# Shaping a minibinder against a folate pathway enzyme

An arginine stands out on the target's helical surface, offering a positive charge beside a patch of leucine, isoleucine and proline. The target is 2-amino-4-hydroxy-6-hydroxymethyldihydropteridine diphosphokinase from Larsenimonas, and the binder is a helical protein of 75 residues. All structures and outcomes here are computed predictions, untested by experiment.

Target sequence: MTEVLLGIGSNLNPTHHLRLALDALNARFGPIATSRVFESQPVGFDSTNLFYNMVVAISTPLPPEILAEQLKAMEYQLGRPENARKFASRVIDIDVLTHGESVLQKDGLVLPRNDITQYAFVLKPLAELRPHTPHPALGTTYQALWQQFSTATPQPLTPIHFEWQGRCISSPDAEHSL

Starting binder: MSKEDKKEVKELLKEVKKAKNLEEAVKKVQKKQEEFRKKGKSTKEATIAFSRILDAILTLFYPESAKKYLKKLNQ

Computed backbone of the complex, before any changes:
């Protein structure tokens, strides 16, 4: 069993799709740990839709490449458009950020994921969920990486209220639930 | 997925059920996924079909707690 850290994002009906993703992850991998949910302006999109992002920890015996394919199948199942929708695009992303201490790069899979050090919407929730865990390649903890990142490169994030399974798992100015 | 592709996936399921451990079963799936990728056959339908085989592998070799969750999902 290996701890895997996942980045989850949505910009189309994001409350609905994040809840569906959490349900699917919980059903497949058992107990999950969740960060707060953050709202941010999309990077590289010409869109008015805001992104919701979070980090989730799962436990699995699956190796990285197989897990990535299973998560791809999950994205397809969660983002299937209704018959009446002509412009439905991919509405949920579930990315592997880390797979234990693995460091690898092959065929479109890069671990640890480069987004960890590039985007506040990945690093902030990751540092909240696992503040004392070292980045597998850099050796620096995610809390320390966030302190360096937030000082050097402002990227606005807003923690939001978010409920899952009748529980508040995120709030703007509250302590983390777990 | 073509009729031939569906048959290959059904045969893969039989092969993984004969595997002696998780590592062997996963290697068989990876090999077939790579074959599909090289032939341009990694469609949405194929990706979901391989995911179902992975669920079957986890049911065979995963701790009881994971088997419980997978049964709930696949019912």

Swaps are always in the binder. Each design is made from, and compared with, the best one so far, called the parent sequence.

## 1. L22→I + L58→A + L73→M

Binder L22 touches target P61, L58 covers target P61 and L62, and L73 lies against target A27 and R28. The design is predicted to bind far more weakly, with no reliable placement on the target. Alanine at 58 may leave a hydrophobic gap, though any of the swaps could contribute.

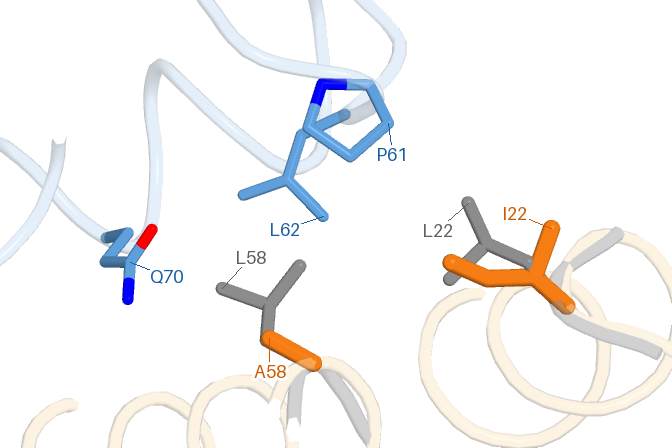
L58→A and L22→I near target P61, L62 and Q70, overlaid on the parent's pose, with old side chains gray, new ones orange and target residues blue. In every panel, a dashed line is a polar contact in that particular model; the text goes by what most predictions agree on, which may be fewer bonds.

## 2. Q33→R

Q33, in the binder's second helix, rests against target E69. Arginine here is predicted to impair binding severely, and no convincing complex forms. A positive charge beside a glutamate looks attractive, so the contacts offer no clear explanation.

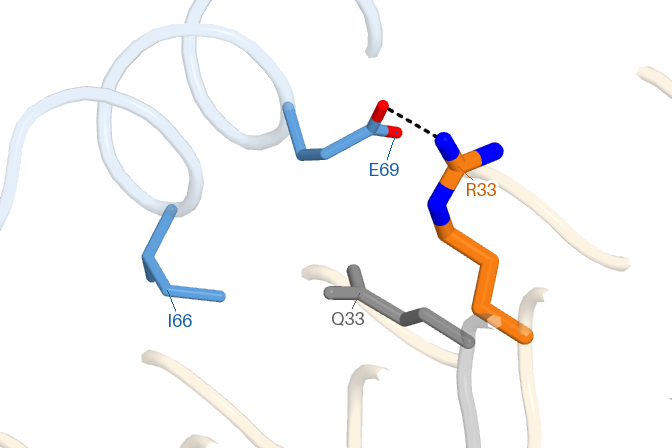
Q33→R beside target I66 and E69.

## 3. R37→M + K44→N + Y62→F

Binder R37 forms a salt bridge with target E69, K44 leans on target Y76, and Y62 meets target M1 and P61. Predicted binding is much weaker, and the binder's position becomes uncertain. Losing the salt bridge is one possible cause, inseparable from the shorter side chain at 44 and the missing hydroxyl at 62.

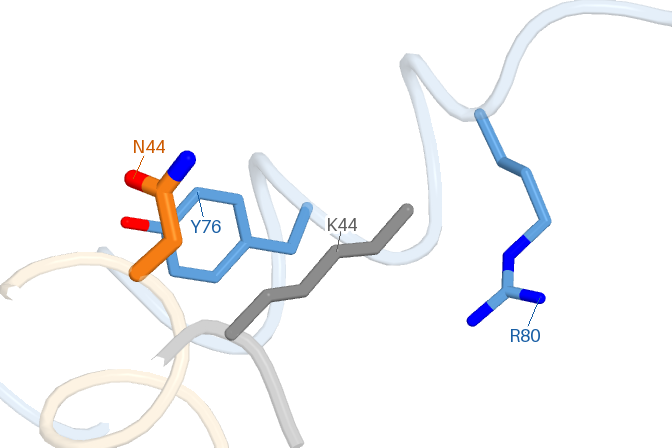
K44→N near target Y76 and R80, overlaid on the parent's pose.

## 4. Q33→A + Y69→T

Binder Q33 contacts target E69, while the Y69 ring spans target A27, G30 and P31. Together the swaps are predicted to impair binding. A33 has no lasting contact and T69 reaches only A27, so the smaller side chains probably cover too little surface.

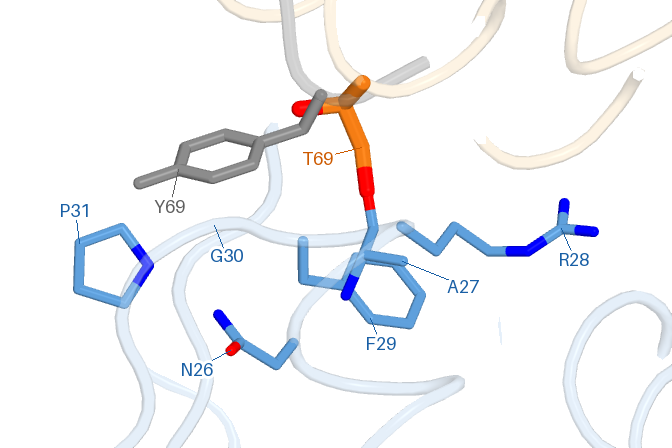
Y69→T beside the target stretch from N26 to P31.

## 5. D55→S + Y62→Q

Binder D55 makes a salt bridge to target R28, the arginine at the site, and a hydrogen bond to target Q70. Binder Y62 sits against target M1 and P61. This pair is predicted to bind far more weakly and yields no dependable pose. Serine gives up a charge and glutamine an aromatic ring, and either loss could matter.

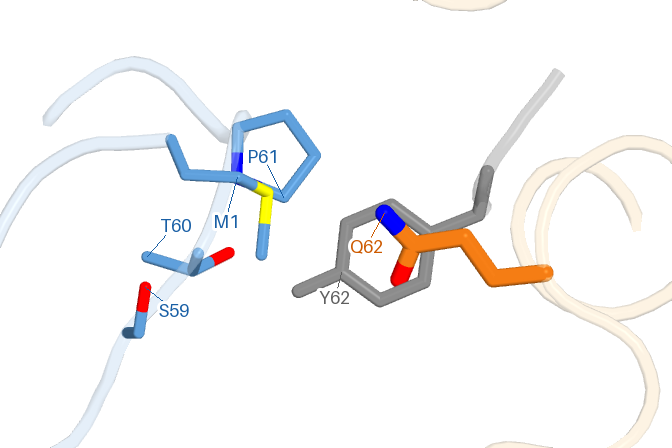
Y62→Q near target M1, S59, T60 and P61.

## 6. K44→S + Y69→E + L70→K

Binder K44 touches target Y76, Y69 covers target A27, G30 and P31, and L70 lies along target R28. The prediction is a large loss of binding, without a settled complex. Charges replace two largely nonpolar contacts, and the new lysine might also repel R28.

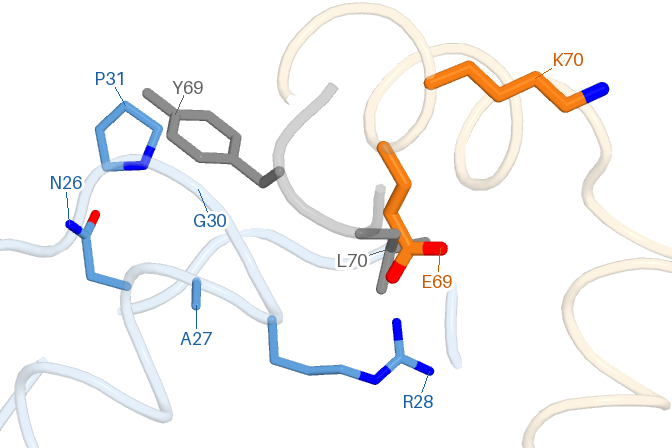
Y69→E and L70→K near target A27, R28, G30 and P31.

## 7. Q30→L + L70→P

Binder Q30 rests on target I66, and L70 on target R28. These swaps are predicted to impair binding heavily, leaving the docking unresolved. Proline lacks the backbone NH that a helix needs and may distort the binder's fourth helix, although leucine's share is unknown.

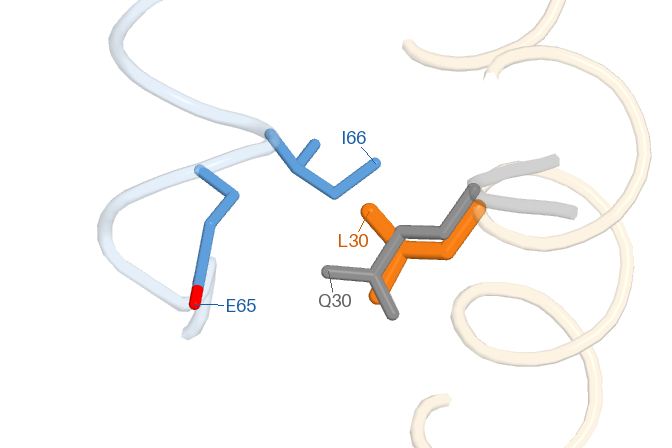
Q30→L beside target E65 and I66.

## 8. K44→Y + L54→N

Binder K44 meets target Y76, and L54 nestles against target I66 and Q70. Much weaker binding is predicted, again with no trustworthy pose. Polar asparagine is plausibly a poor neighbor for I66, but the tyrosine could also be responsible. The starting binder remains the parent sequence.

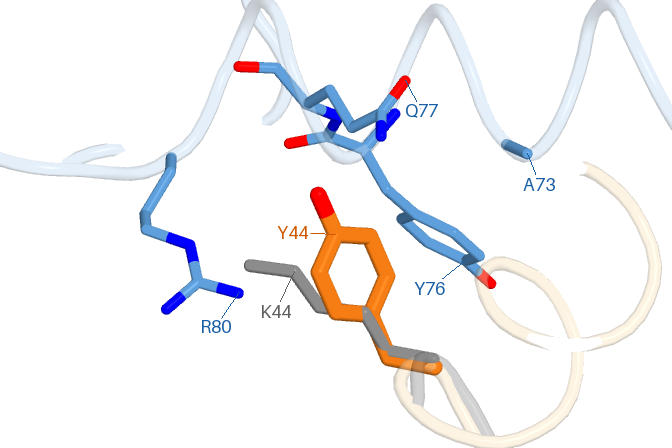
K44→Y near target A73, Y76, Q77 and R80, overlaid on the parent's pose.

## 9. N21→S + K72→Y

Neither N21, in a binder loop, nor K72, in its fourth helix, holds a steady contact with the target. The design is predicted to bind more tightly.

S21 stays out of the interface, but Y72 lies across target D23, A24 and A27. Binder K68 also gains contact with target N26, including a hydrogen bond to its backbone. Small alanines leave room for a flat ring, making tyrosine the likelier contributor, though it is not tested alone. Both swaps enter the parent sequence.

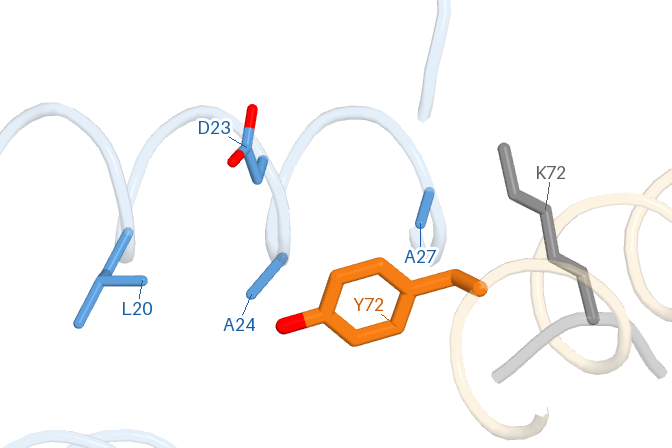
K72→Y near target L20, D23, A24 and A27, with the old binder overlaid on the new pose.

## 10. K44→Y + Y69→W + Y72→S

Binder K44 now touches target Y76 and the like-charged R80. Y69 contacts target A27 and R28, hydrogen bonding to the latter, and Y72 covers target D23, A24 and A27. The combination is predicted to impair binding greatly, and no clear pose emerges. Removing the ring at 72 may open a gap, while the bulkier residues at 44 and 69 may crowd their neighbors.

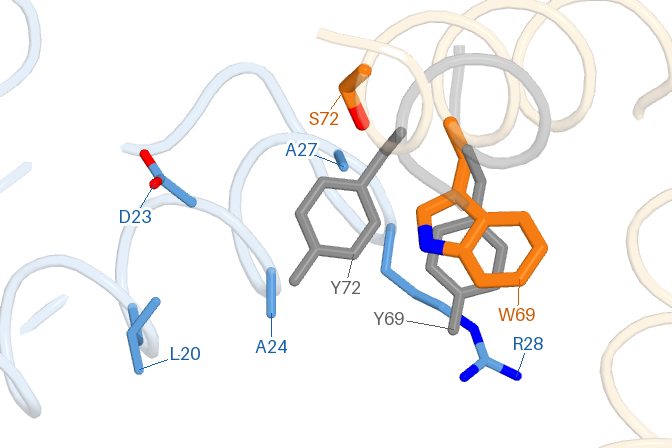
Y69→W and Y72→S near target D23, A24, A27 and R28, overlaid on the parent's pose.

## 11. T59→L + A66→G + Y69→M

Binder T59 and A66 have no stable target contacts, while Y69 sits against target A27 and R28. This set is predicted to improve binding.

L59 and G66 remain off the interface. M69 lies along R28, and its backbone hydrogen bonds to that of A27. Binder L58 gains contact with target P61, while K68 loses its bond to the N26 backbone. Flexible methionine may let the helices settle together, but the other swaps could help indirectly. All are carried forward.

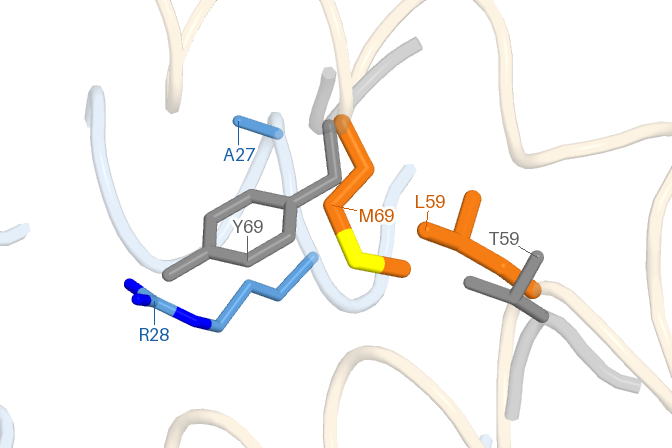
Y69→M and T59→L, with target A27 and R28.

## 12. L54→V

L54, in the binder's third helix, contacts target I66 and Q70. With valine, the binder is predicted to bind more tightly.

V54 keeps those partners and adds target L62. Binder V29 now reaches target I66, and S51 makes a backbone hydrogen bond with target Q70. A shorter side chain that is still hydrophobic seems to allow a closer fit. This isolated swap joins the parent sequence.

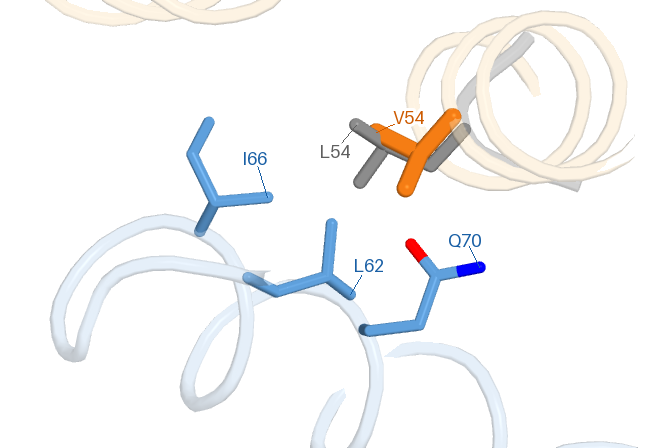
L54→V among target L62, I66 and Q70.

## 13. T47→V + R52→H

Binder T47 sits against target K72, A73 and Y76, whereas R52 has no regular partner. Predicted binding is essentially unchanged. V47 keeps the same neighbors, H52 only grazes target Q77, and binder S51 loses a hydrogen bond to Q70. Valine resembles threonine in shape, suggesting that shape matters more here than the hydroxyl. The parent sequence stays.

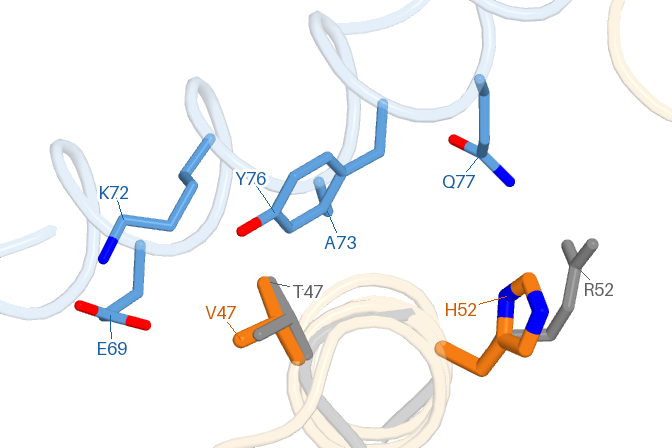
T47→V and R52→H near target K72, A73, Y76 and Q77.

## 14. V54→L + Y62→R + M69→E

Binder V54 touches target L62, I66 and Q70, Y62 rests on target M1 and P61, and M69 engages target A27 and R28. The result is predicted to bind far more weakly.

L54 loses L62, R62 finds no steady partner, and E69 merely brushes A27. Binder V29 and K68 lose contacts too. The return to leucine undoes an earlier predicted gain, and the new charges probably suit their mostly nonpolar contacts poorly.

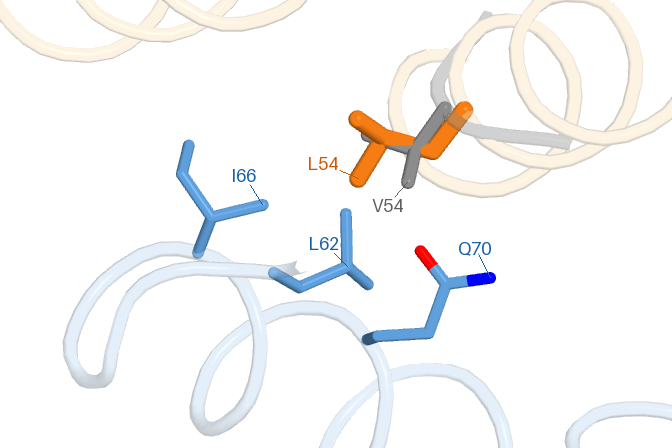
V54→L beside target L62, I66 and Q70.

## 15. T47→D + D55→Q

Binder T47 contacts target K72, A73 and Y76, and D55 pairs with target R28 and Q70. The swaps are predicted to impair binding sharply, with no credible docking. Glutamine cannot form the salt bridge, and aspartate at 47 may be costly to bury against alanine and tyrosine.

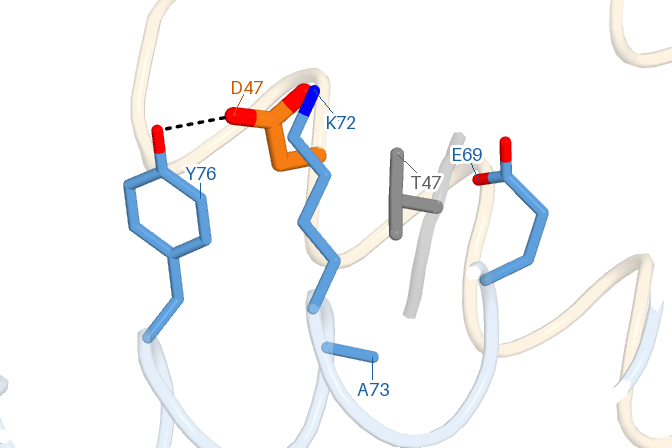
T47→D near target E69, K72, A73 and Y76.

## 16. Q30→D + D55→Q

Binder Q30 lies on target I66, while D55 bonds to target R28 and Q70. A steep drop in binding is predicted. Q55 only skims R28, and D30 makes faint contact with target E65 and I66. Binder S51 loses its backbone bond with Q70, and K68 slips off N26. The missing salt bridge and an acid near E65 could both contribute.

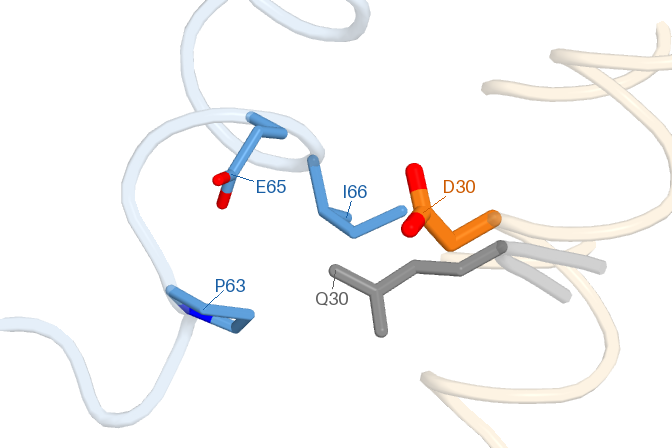
Q30→D near target P63, E65 and I66.

## 17. D55→Y

Here only binder D55, the partner of target R28 and Q70, changes. Tyrosine is predicted to bind far more weakly.

Y55 holds no steady contact, and the fourth helix loosens: binder K68 leaves target N26, M69 loses its backbone bond to A27, and Y72 leaves D23. Serine and glutamine at 55 also appear only in much poorer designs, suggesting that the small, negative aspartate anchors the interface.

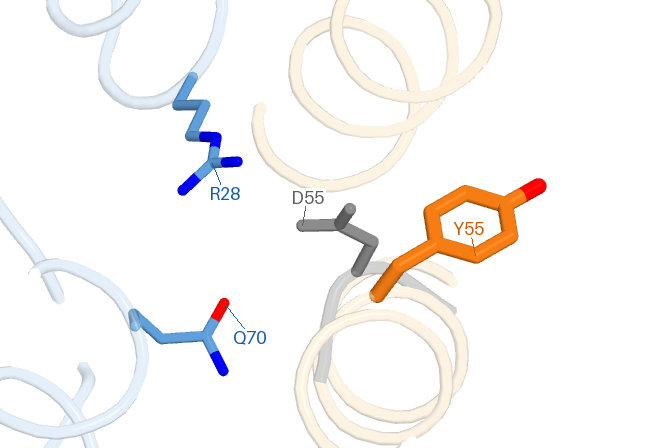
D55→Y beside target R28 and Q70.

## 18. Q30→H + K68→A

Binder Q30 touches target I66, and K68 contacts target N26 and A27, with a hydrogen bond to N26. Predicted binding stays about level. H30 shifts to target E65, and A68 only just reaches A27. Either the lysine's contacts are dispensable or histidine compensates for them. Neither swap is kept.

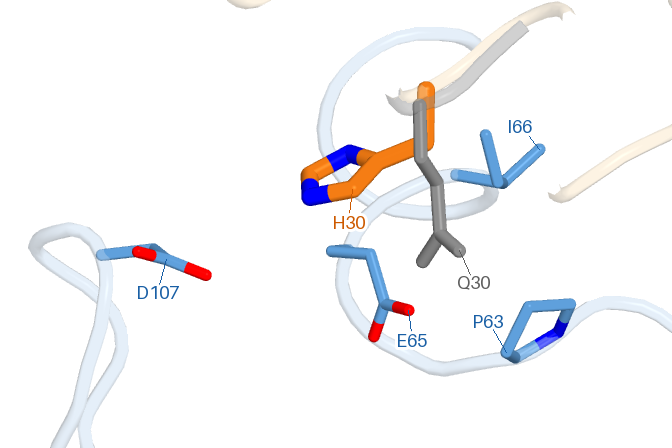
Q30→H near target P63, E65, I66 and D107.

## What the target wants

The best design overall is design 12, carrying N21→S + L54→V + T59→L + A66→G + Y69→M + K72→Y. It is predicted to bind far more tightly than the start, with a confidently modelled interface.

Final binder: MSKEDKKEVKELLKEVKKAKSLEEAVKKVQKKQEEFRKKGKSTKEATIAFSRIVDAILLLFYPESGKKMLKYLNQ

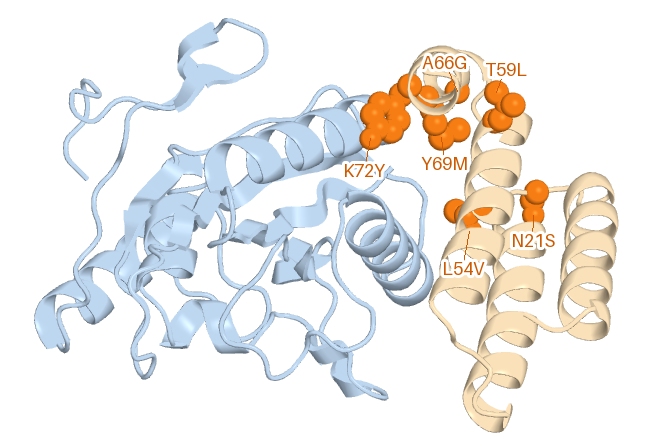
The final complex, with the target pale blue, the binder pale orange and side chains changed from the start as orange spheres.

The predictions favor an aspartate at binder position 55, paired with target R28 and Q70, and a compact hydrophobic valine at 54, fitted against target L62 and I66. Binder L22, V26, V29, L58 and Y62 supply further nonpolar contact around target P61 to I66. At 47, threonine or valine appears to suit target A73 and Y76.

On the fourth helix, they favor methionine at 69 along target R28 and tyrosine at 72 over the target's alanines, although both arrived with other swaps. Positions 30, 52 and 68 tolerate some change.

The predictions argue most directly against tyrosine at 55, leucine at 54 and arginine at 33. On less direct evidence, they also discourage shrinking 58 or 72, placing proline in the fourth helix, and adding charges at 47, 62, 69 or 70.